Design review of a nanobody against a WYL domain-containing protein

The target, a WYL domain-containing protein from Pseudomonadota (possibly a single domain of it): MQIITAIENKQLLSLTYKGLHRTVEPHAVGRSSTGNDVLRCYQITGAHTESGHDWNILTVAKIENLALTGQNFMAAQPDYKRGDKGMVTIYAEL

The starting binder, a nanobody of 124 residues: QVQLVESGGGSVQAGGSLRLSCAASGSVLVLAAMAWFRQAPGKGREGVAVITAKGTTYDAVKGRFTISQDNAKNTLYLQMNSLKPEDTAMYYCAAVNKVSRGRNLFSESAYDYWGQGTQVTVSS

Predicted complex (target, then binder):
Amino acid sequence: MQIITAIENKQLLSLTYKGLHRTVEPHAVGRSSTGNDVLRCYQITGAHTESGHDWNILTVAKIENLALTGQNFMAAQPDYKRGDKGMVTIYAEL
Amino acid sequence: QVQLVESGGGSVQAGGSLRLSCAASGSVLVLAAMAWFRQAPGKGREGVAVITAKGTTYDAVKGRFTISQDNAKNTLYLQMNSLKPEDTAMYYCAAVNKVSRGRNLFSESAYDYWGQGTQVTVSS
Repeated sequence: MQIITAIENKQLLSLTYKGLHRTVEPHAVGRSSTGNDVLRCYQITGAHTESGHDWNILTVAKIENLALTGQNFMAAQPDYKRGDKGMVTIYAEL
Repeated sequence: QVQLVESGGGSVQAGGSLRLSCAASGSVLVLAAMAWFRQAPGKGREGVAVITAKGTTYDAVKGRFTISQDNAKNTLYLQMNSLKPEDTAMYYCAAVNKVSRGRNLFSESAYDYWGQGTQVTVSS
């Protein structure tokens, strides 16, 4: 519920992924061709491994400590495109 | 791959209250809607309360029931107040990953996942 809510209401999510805490803009969520639920998101704060790589695709089952932050973002990132090709089924998208 | 388990049903006198719980497990983060349905003896299953990202909606209970959720526990609730004999039914929790535009969320056909139900009996 929380991921769909955040996409539909443009809410920032806090979460832990691969041991690193992050705040992200969720853009799309769906099922990949390998059968995993995946989240396309833009990282706003937190650690990541490479400079200039703010776009992430996260495996939903590996997300920990997910919470709605109560903060909103205004719009999708300018380079975002609907119809994420990494998803065979899209549950929600901006 | 969502499992739903209802609890909290029982017998109560008219005017009483009950709180139903629905414990959800599996792929719960990607649910788009959850709802409570009920089925009285000899009748079809009817939607009672729905929760989505856009909020809560109710049918046929006139402010006596409140749907809510606790995301930390992955649990949906139905607070039922001022119970009447007409509320006697099996109560079901339901969920779905995607809501199509224009879909009637009080229709059982909108939902893919269902619990086994919990009985509520209201005596005069």

The site combines the target's N-terminal M1 and the helix after it with V60, L66 and the strand residues D37, I90 and Y91. In the binder's CDR1, V28 and L29 form backbone-to-backbone hydrogen bonds with the start of the target chain, while the side chains of L29, V30 and M34 lie against mostly hydrophobic surface. CDR2 meets target T5 through A53, the framework meets target Q2 through N71, and CDR3 reaches target Y91 and I90 through N97 and K98.

All complexes described here are models, and all binding outcomes are predicted from them rather than measured. Numbering is sequential along each chain and follows no antibody scheme. Residues belong to the binder unless marked as the target's. Each variant is built on and compared with the template, meaning the best design so far, and its mutations carry forward only if it becomes the new template.

Variant 1. The V30I form of the binder is predicted to grip the target less tightly. In the template, V30 of CDR1 sits against target D37, V60 and Y91. Isoleucine adds only one carbon, so the loss suggests a snug space, although the variant yields no reliable pose in which to check this.

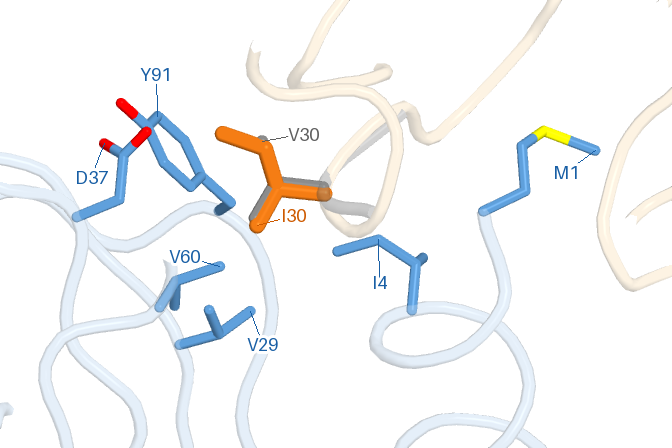
V30I with target M1, I4, V29, D37, V60 and Y91, showing the old side chain in gray, the new one in orange and target residues in blue. The close-ups each come from a single predicted structure, whose polar contacts are dashed; the text follows the consensus of the predictions, so the two can differ.

Variant 2. With M34R/N97F, predicted affinity worsens sharply. M34 in CDR1 touches target M1, and N97 in CDR3 rests on target Y91. The new side chains cannot be placed with confidence. A charge beside the nonpolar methionine could be costly, as could a bulky ring at 97, and the pair does not separate these effects.

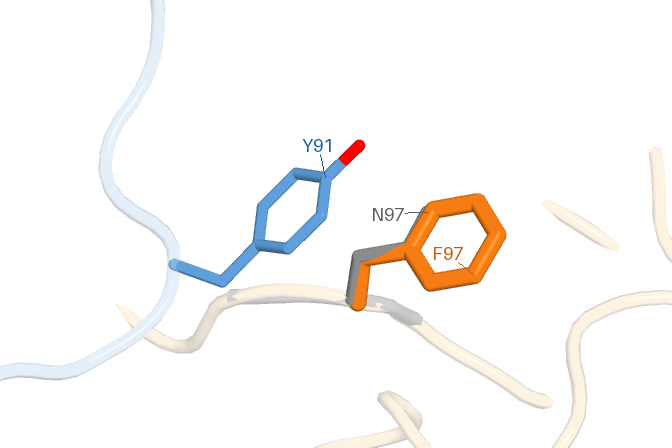
N97F beside target Y91, with the variant overlaid on the template's pose.

Variant 3. As for L31Y, the binder is expected to hold the target far more loosely. L31 in CDR1 only grazes target M1 and I4, yet light contact evidently does not make a position free to change. Tyrosine may be too long or too polar here, but the modelled complex is too uncertain to say.

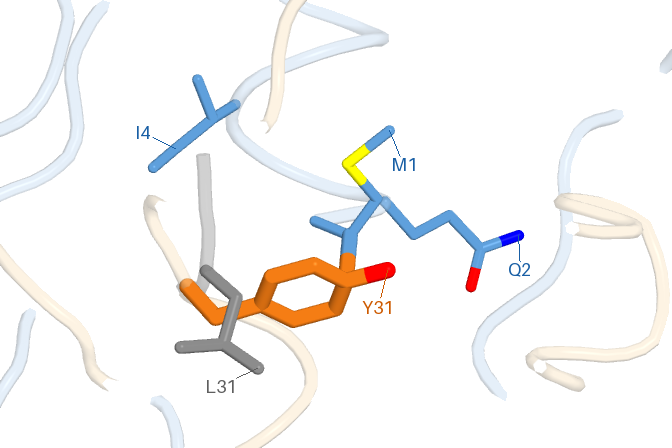
L31Y with target M1, Q2 and I4.

Variant 4. When introduced into this binder, L31I/N97K improves predicted binding. K97 keeps the contact that asparagine makes with target Y91 and adds a salt bridge to target D37. I31 forms a backbone hydrogen bond with target M1, which leucine merely brushes. Lysine's long, positively tipped chain plausibly suits an aromatic ring near an acid, though either mutation may contribute. This variant becomes the template.

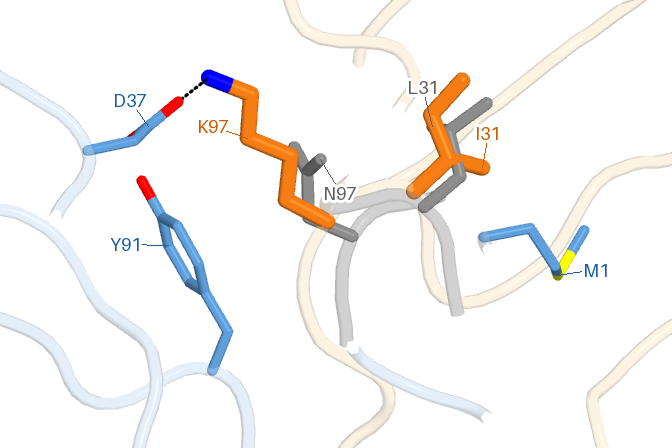
L31I/N97K with target M1, D37 and Y91.

Variant 5. The L29W/A32F variant loses predicted affinity. W29 keeps the backbone bonds to target M1 and I3, but trades target V60 for target Q2 and I63. F32 only skims target I4, against which alanine fits closely. The binder shifts, and V30 loses touch with target D37, suggesting that the enlarged CDR1 no longer seats as well.

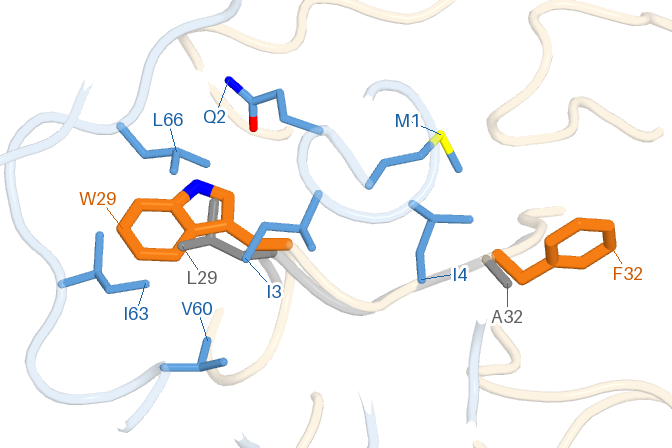
L29W/A32F with target M1, Q2, I3, I4, V60, I63 and L66.

Variant 6. Relative to the template, K97E/K98L makes the predicted interaction much weaker. Both CDR3 lysines lie against target Y91, and K97 also pairs with target D37. No dependable pose emerges, but glutamate would be expected to turn that attraction into repulsion. The share due to K98L is unknown.

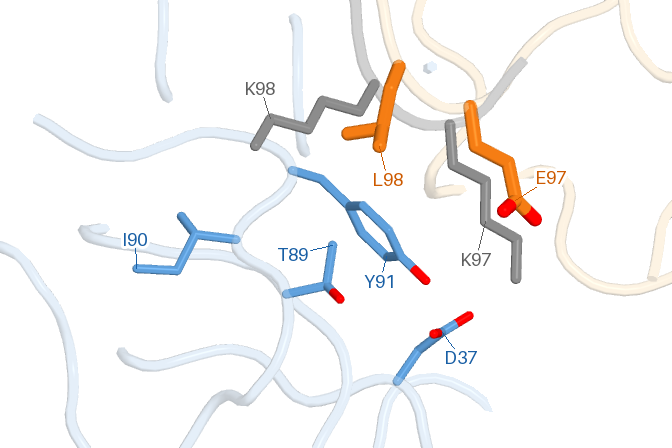
K97E/K98L with target D37, T89, I90 and Y91.

Variant 7. The V30M/K97I form is predicted to grip the target far less tightly. Isoleucine cannot reproduce K97's salt bridge to target D37, and methionine brings a longer chain to V30's place against target D37, V60 and Y91. Both are plausible costs, though the variant's binding geometry is unresolved.

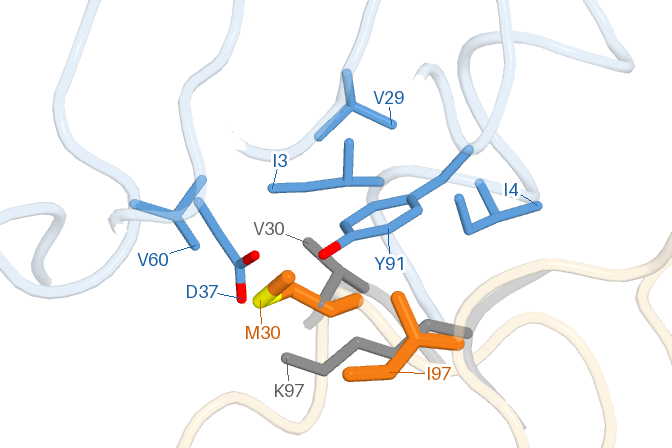
V30M/K97I overlaid on the template's pose, with target I3, I4, V29, D37, V60 and Y91.

Variant 8. With V28W, predicted affinity improves greatly. Valine at this CDR1 position offers only a backbone hydrogen bond to target M1. Tryptophan keeps it, lies against that methionine and hydrogen-bonds to target Q2. L29 also gains contact with target Q2, while M34 parts from target M1. The indole, a broad nonpolar face with a hydrogen-bond donor, seems well matched to this end of the target. This variant becomes the template.

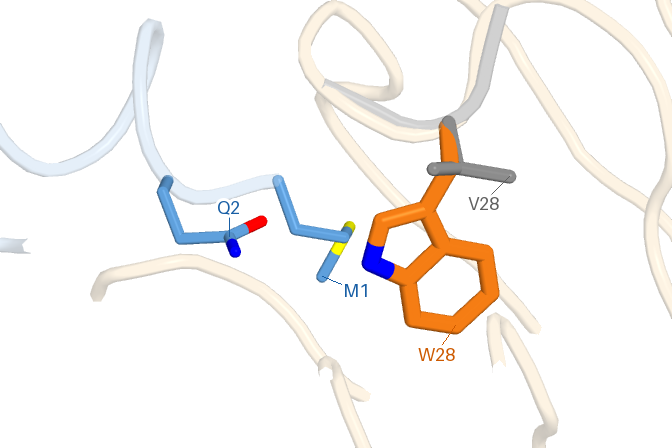
V28W with target M1 and Q2.

Variant 9. Carrying V30F/K98F, the binder is expected to hold the target far more loosely. In the template, V30 nestles against target D37, V60 and Y91, while K98 touches target Y91 and hydrogen-bonds to the backbone of target I90. Phenylalanine may overfill the first position and has no side-chain donor for the second, but there is no trustworthy pose to confirm either idea.

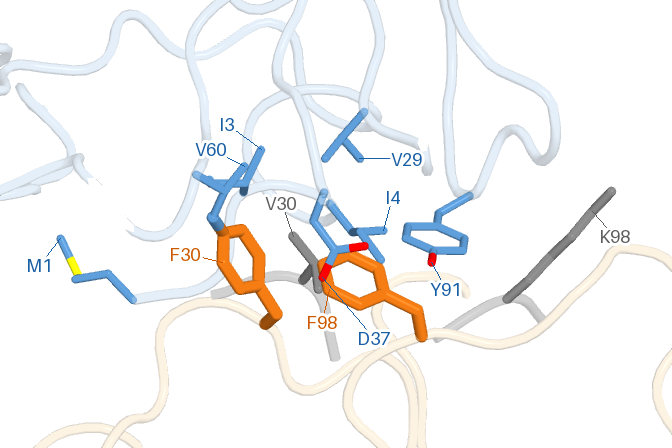
V30F/K98F among target residues including V29, D37, V60 and Y91.

Variant 10. When introduced into CDR3, R103G/F106L improves predicted binding. Neither position makes lasting contact with the target, before or after. Elsewhere, A53 gains packing against target I4 and exchanges its packing with target T5 for a backbone hydrogen bond, while I31 loses its backbone bond to target M1. An indirect effect through loop shape is possible, but the contacts do not explain the gain. This variant becomes the template.

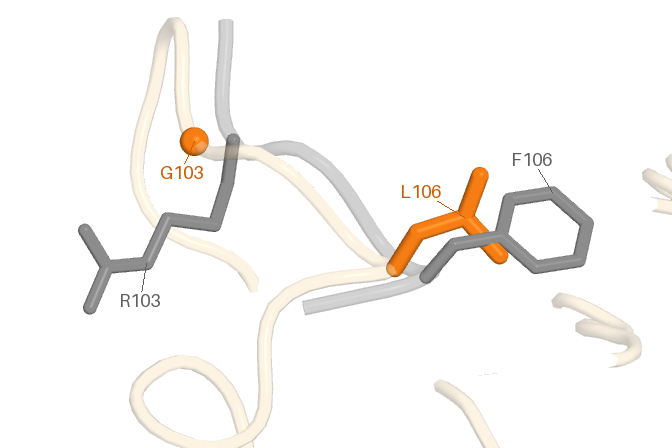
R103G/F106L, with no target residue near enough to draw.

Variant 11. The T52Y/A53V variant suffers a large loss of predicted affinity. In CDR2, T52 scarcely reaches target M1, whereas A53 sits against target M1 and I4 and makes a backbone hydrogen bond to target T5. Both mutations add bulk and may push the loop off the helix, although the resulting complex cannot be modelled with confidence.

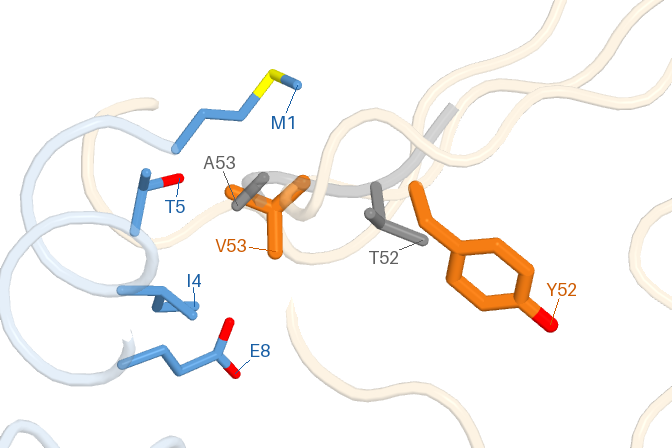
T52Y/A53V with target M1, I4, T5 and E8.

Variant 12. Relative to the template, L29A/K97L makes the predicted interaction weaker. A29 retains the backbone bonds and the contact with target I3, but lacks leucine's reach to target Q2, V60 and L66. L97 stays on target Y91 without the salt bridge, and A32 leaves target I4. A hydrogen bond gained between K98 and the backbone of target I90 apparently does not compensate.

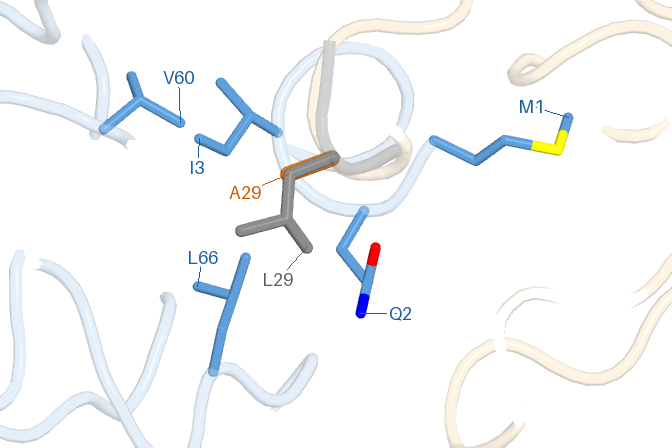
L29A with target M1, Q2, I3, V60 and L66.

Variant 13. The S27Y/A32F form is predicted to grip the target much less tightly. These small CDR1 residues both serve the template: S27 hydrogen-bonds to target D37, and A32 fits against target I4. The variant's pose is uncertain. A32F also appears in variant 5, which hints that a ring is too large there, but neither case isolates it.

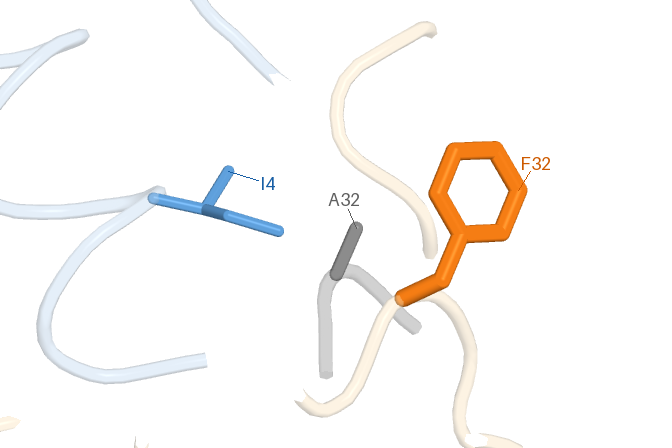
A32F beside target I4.

Variant 14. With W28F/A53V, predicted affinity worsens markedly. F28 keeps only the backbone bond, giving up tryptophan's packing against target M1 and its hydrogen bond to target Q2. V53 touches target I4, T5 and E8, but lacks alanine's contact with target M1 and its backbone bond to target T5. Both positions thus uncover the target's methionine, which may account for part of the loss.

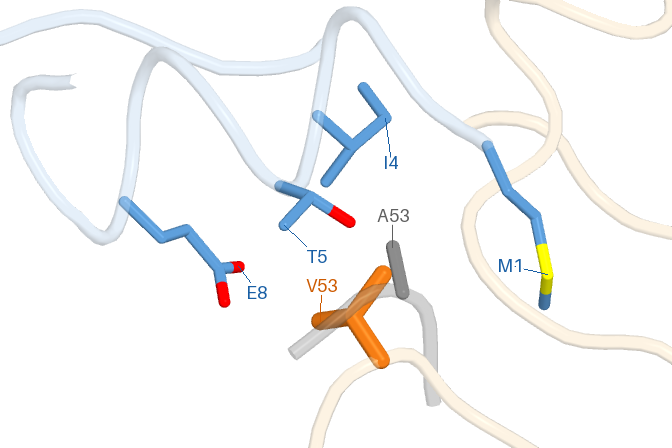
A53V with target M1, I4, T5 and E8.

Variant 15. As for S27R/I51V, the binder is expected to hold the target far more loosely. R27 replaces serine's hydrogen bond to target D37 with a salt bridge and reaches target A61, while K54 gains a salt bridge to target E8. Position 51 in CDR2 remains at the fringe of target M1. However, W28 loses its bond to target Q2 and A32 its contact with target I4. These losses may outweigh the new charge pairs, though they do not readily explain so large a drop.

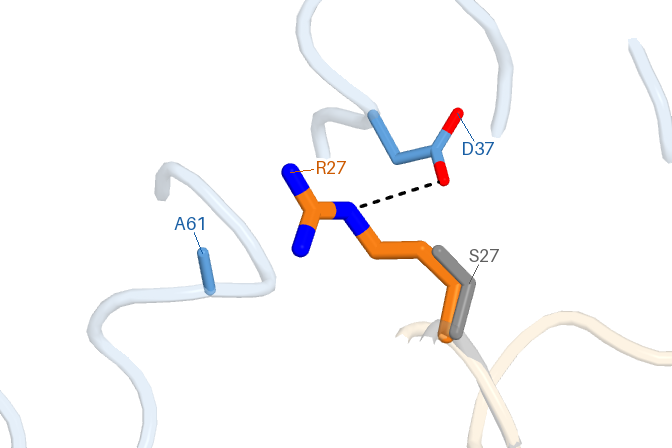
S27R with target D37 and A61.

Variant 16. When introduced into CDR1, W28Y/I31L impairs predicted binding. Both new side chains still lie against target M1, but tyrosine does not reproduce tryptophan's hydrogen bond to target Q2. A32 comes away from target I4 and framework Q69 from target M1, while K54 again pairs with target E8. Tyrosine's donor may be less well placed than the indole's, although the return to L31 could also matter.

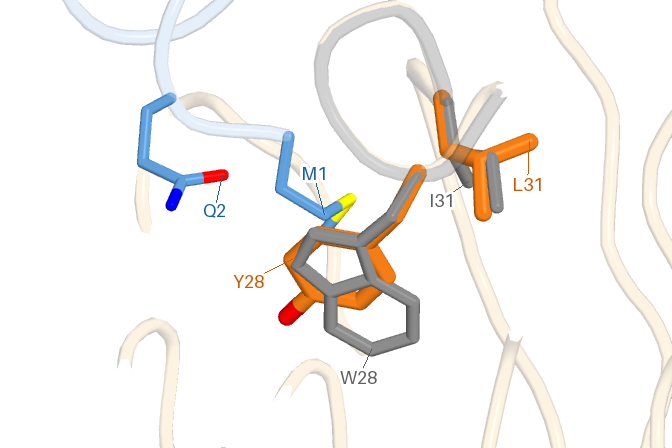
W28Y/I31L with target M1 and Q2.

Variant 17. The V30G variant loses a great deal of predicted affinity. V30 rests against target V60 and Y91 in this template, and the glycine form has no well-defined pose. Removing the side chain probably leaves a hydrophobic gap and may loosen CDR1. Taken with V30I, this suggests a space close to valine's size.

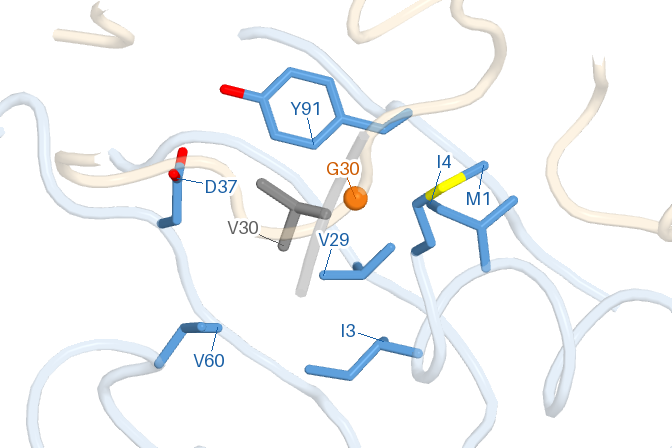
V30G overlaid on the template's pose, among target residues including V29, D37, V60 and Y91.

Variant 18. Relative to the template, K97V makes the predicted interaction far weaker. Valine preserves contact with target Y91 but loses the salt bridge to target D37. I31 and K98 gain hydrogen bonds to the backbones of target M1 and I90, respectively, without making up the difference. This single mutation isolates the lysine and points to its charge pairing as the likely benefit.

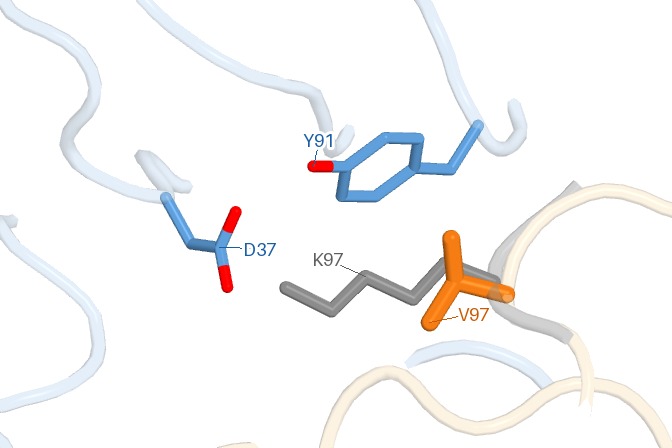
K97V with target D37 and Y91.

Variant 19. The L29N/K97Y form is predicted to grip the target far less tightly. N29 keeps the backbone bonds and touches target I3 and L66, but loses target Q2 and V60. Y97 meets target Y91 without a salt bridge. W28 also loses its packing against target M1 and its bond to target Q2, and A32 leaves target I4, although M34 regains target M1. A polar amide on a hydrophobic patch plausibly compounds the missing charge.

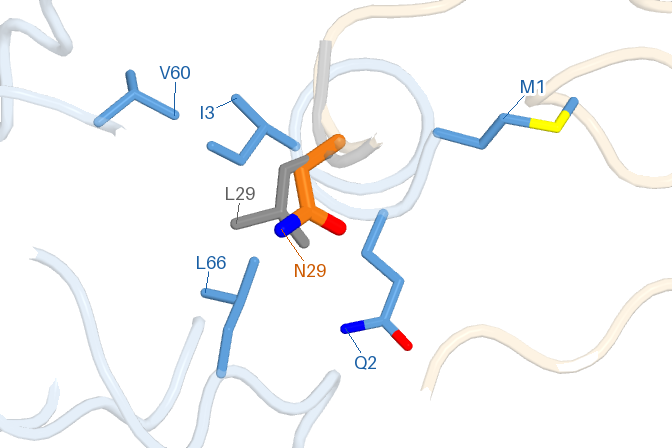
L29N with target M1, Q2, I3, V60 and L66.

The best design overall is variant 10, which carries V28W/L31I/N97K/R103G/F106L. Its interface is modelled with confidence, and it is predicted to bind far better than the starting nanobody.

Its sequence: QVQLVESGGGSVQAGGSLRLSCAASGSWLVIAAMAWFRQAPGKGREGVAVITAKGTTYDAVKGRFTISQDNAKNTLYLQMNSLKPEDTAMYYCAAVKKVSRGGNLLSESAYDYWGQGTQVTVSS

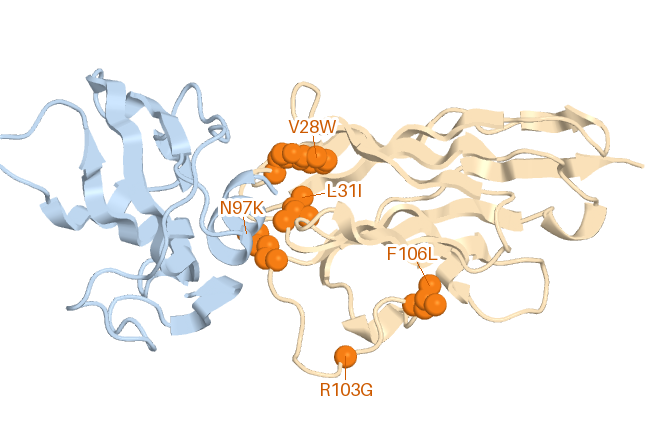
The whole final complex, with the target in pale blue, the binder in pale orange and the side chains that differ from the start as orange spheres.

The predictions favor a binder whose CDR1 backbone pairs with the target's N-terminus and whose side chains surround target M1. Position 28 does best with tryptophan, which both covers that methionine and bonds to target Q2. Leucine at 29 spans the hydrophobic patch of target I3, V60 and L66, and position 30 prefers valine to both larger and smaller replacements. In CDR3, lysine at 97 lies along target Y91 and pairs with target D37. I31, G103 and L106 are worth retaining, though none is tested alone.

The predictions disfavor removing or reversing the charge at 97, resizing 30 and placing tyrosine at 31. On the weaker evidence of paired mutations, they also favor keeping S27, A32 and A53 small and leaving L29 and K98 in place. Additional salt bridges bring no predicted gain in variants that also lose the close fit around target Q2 and I4.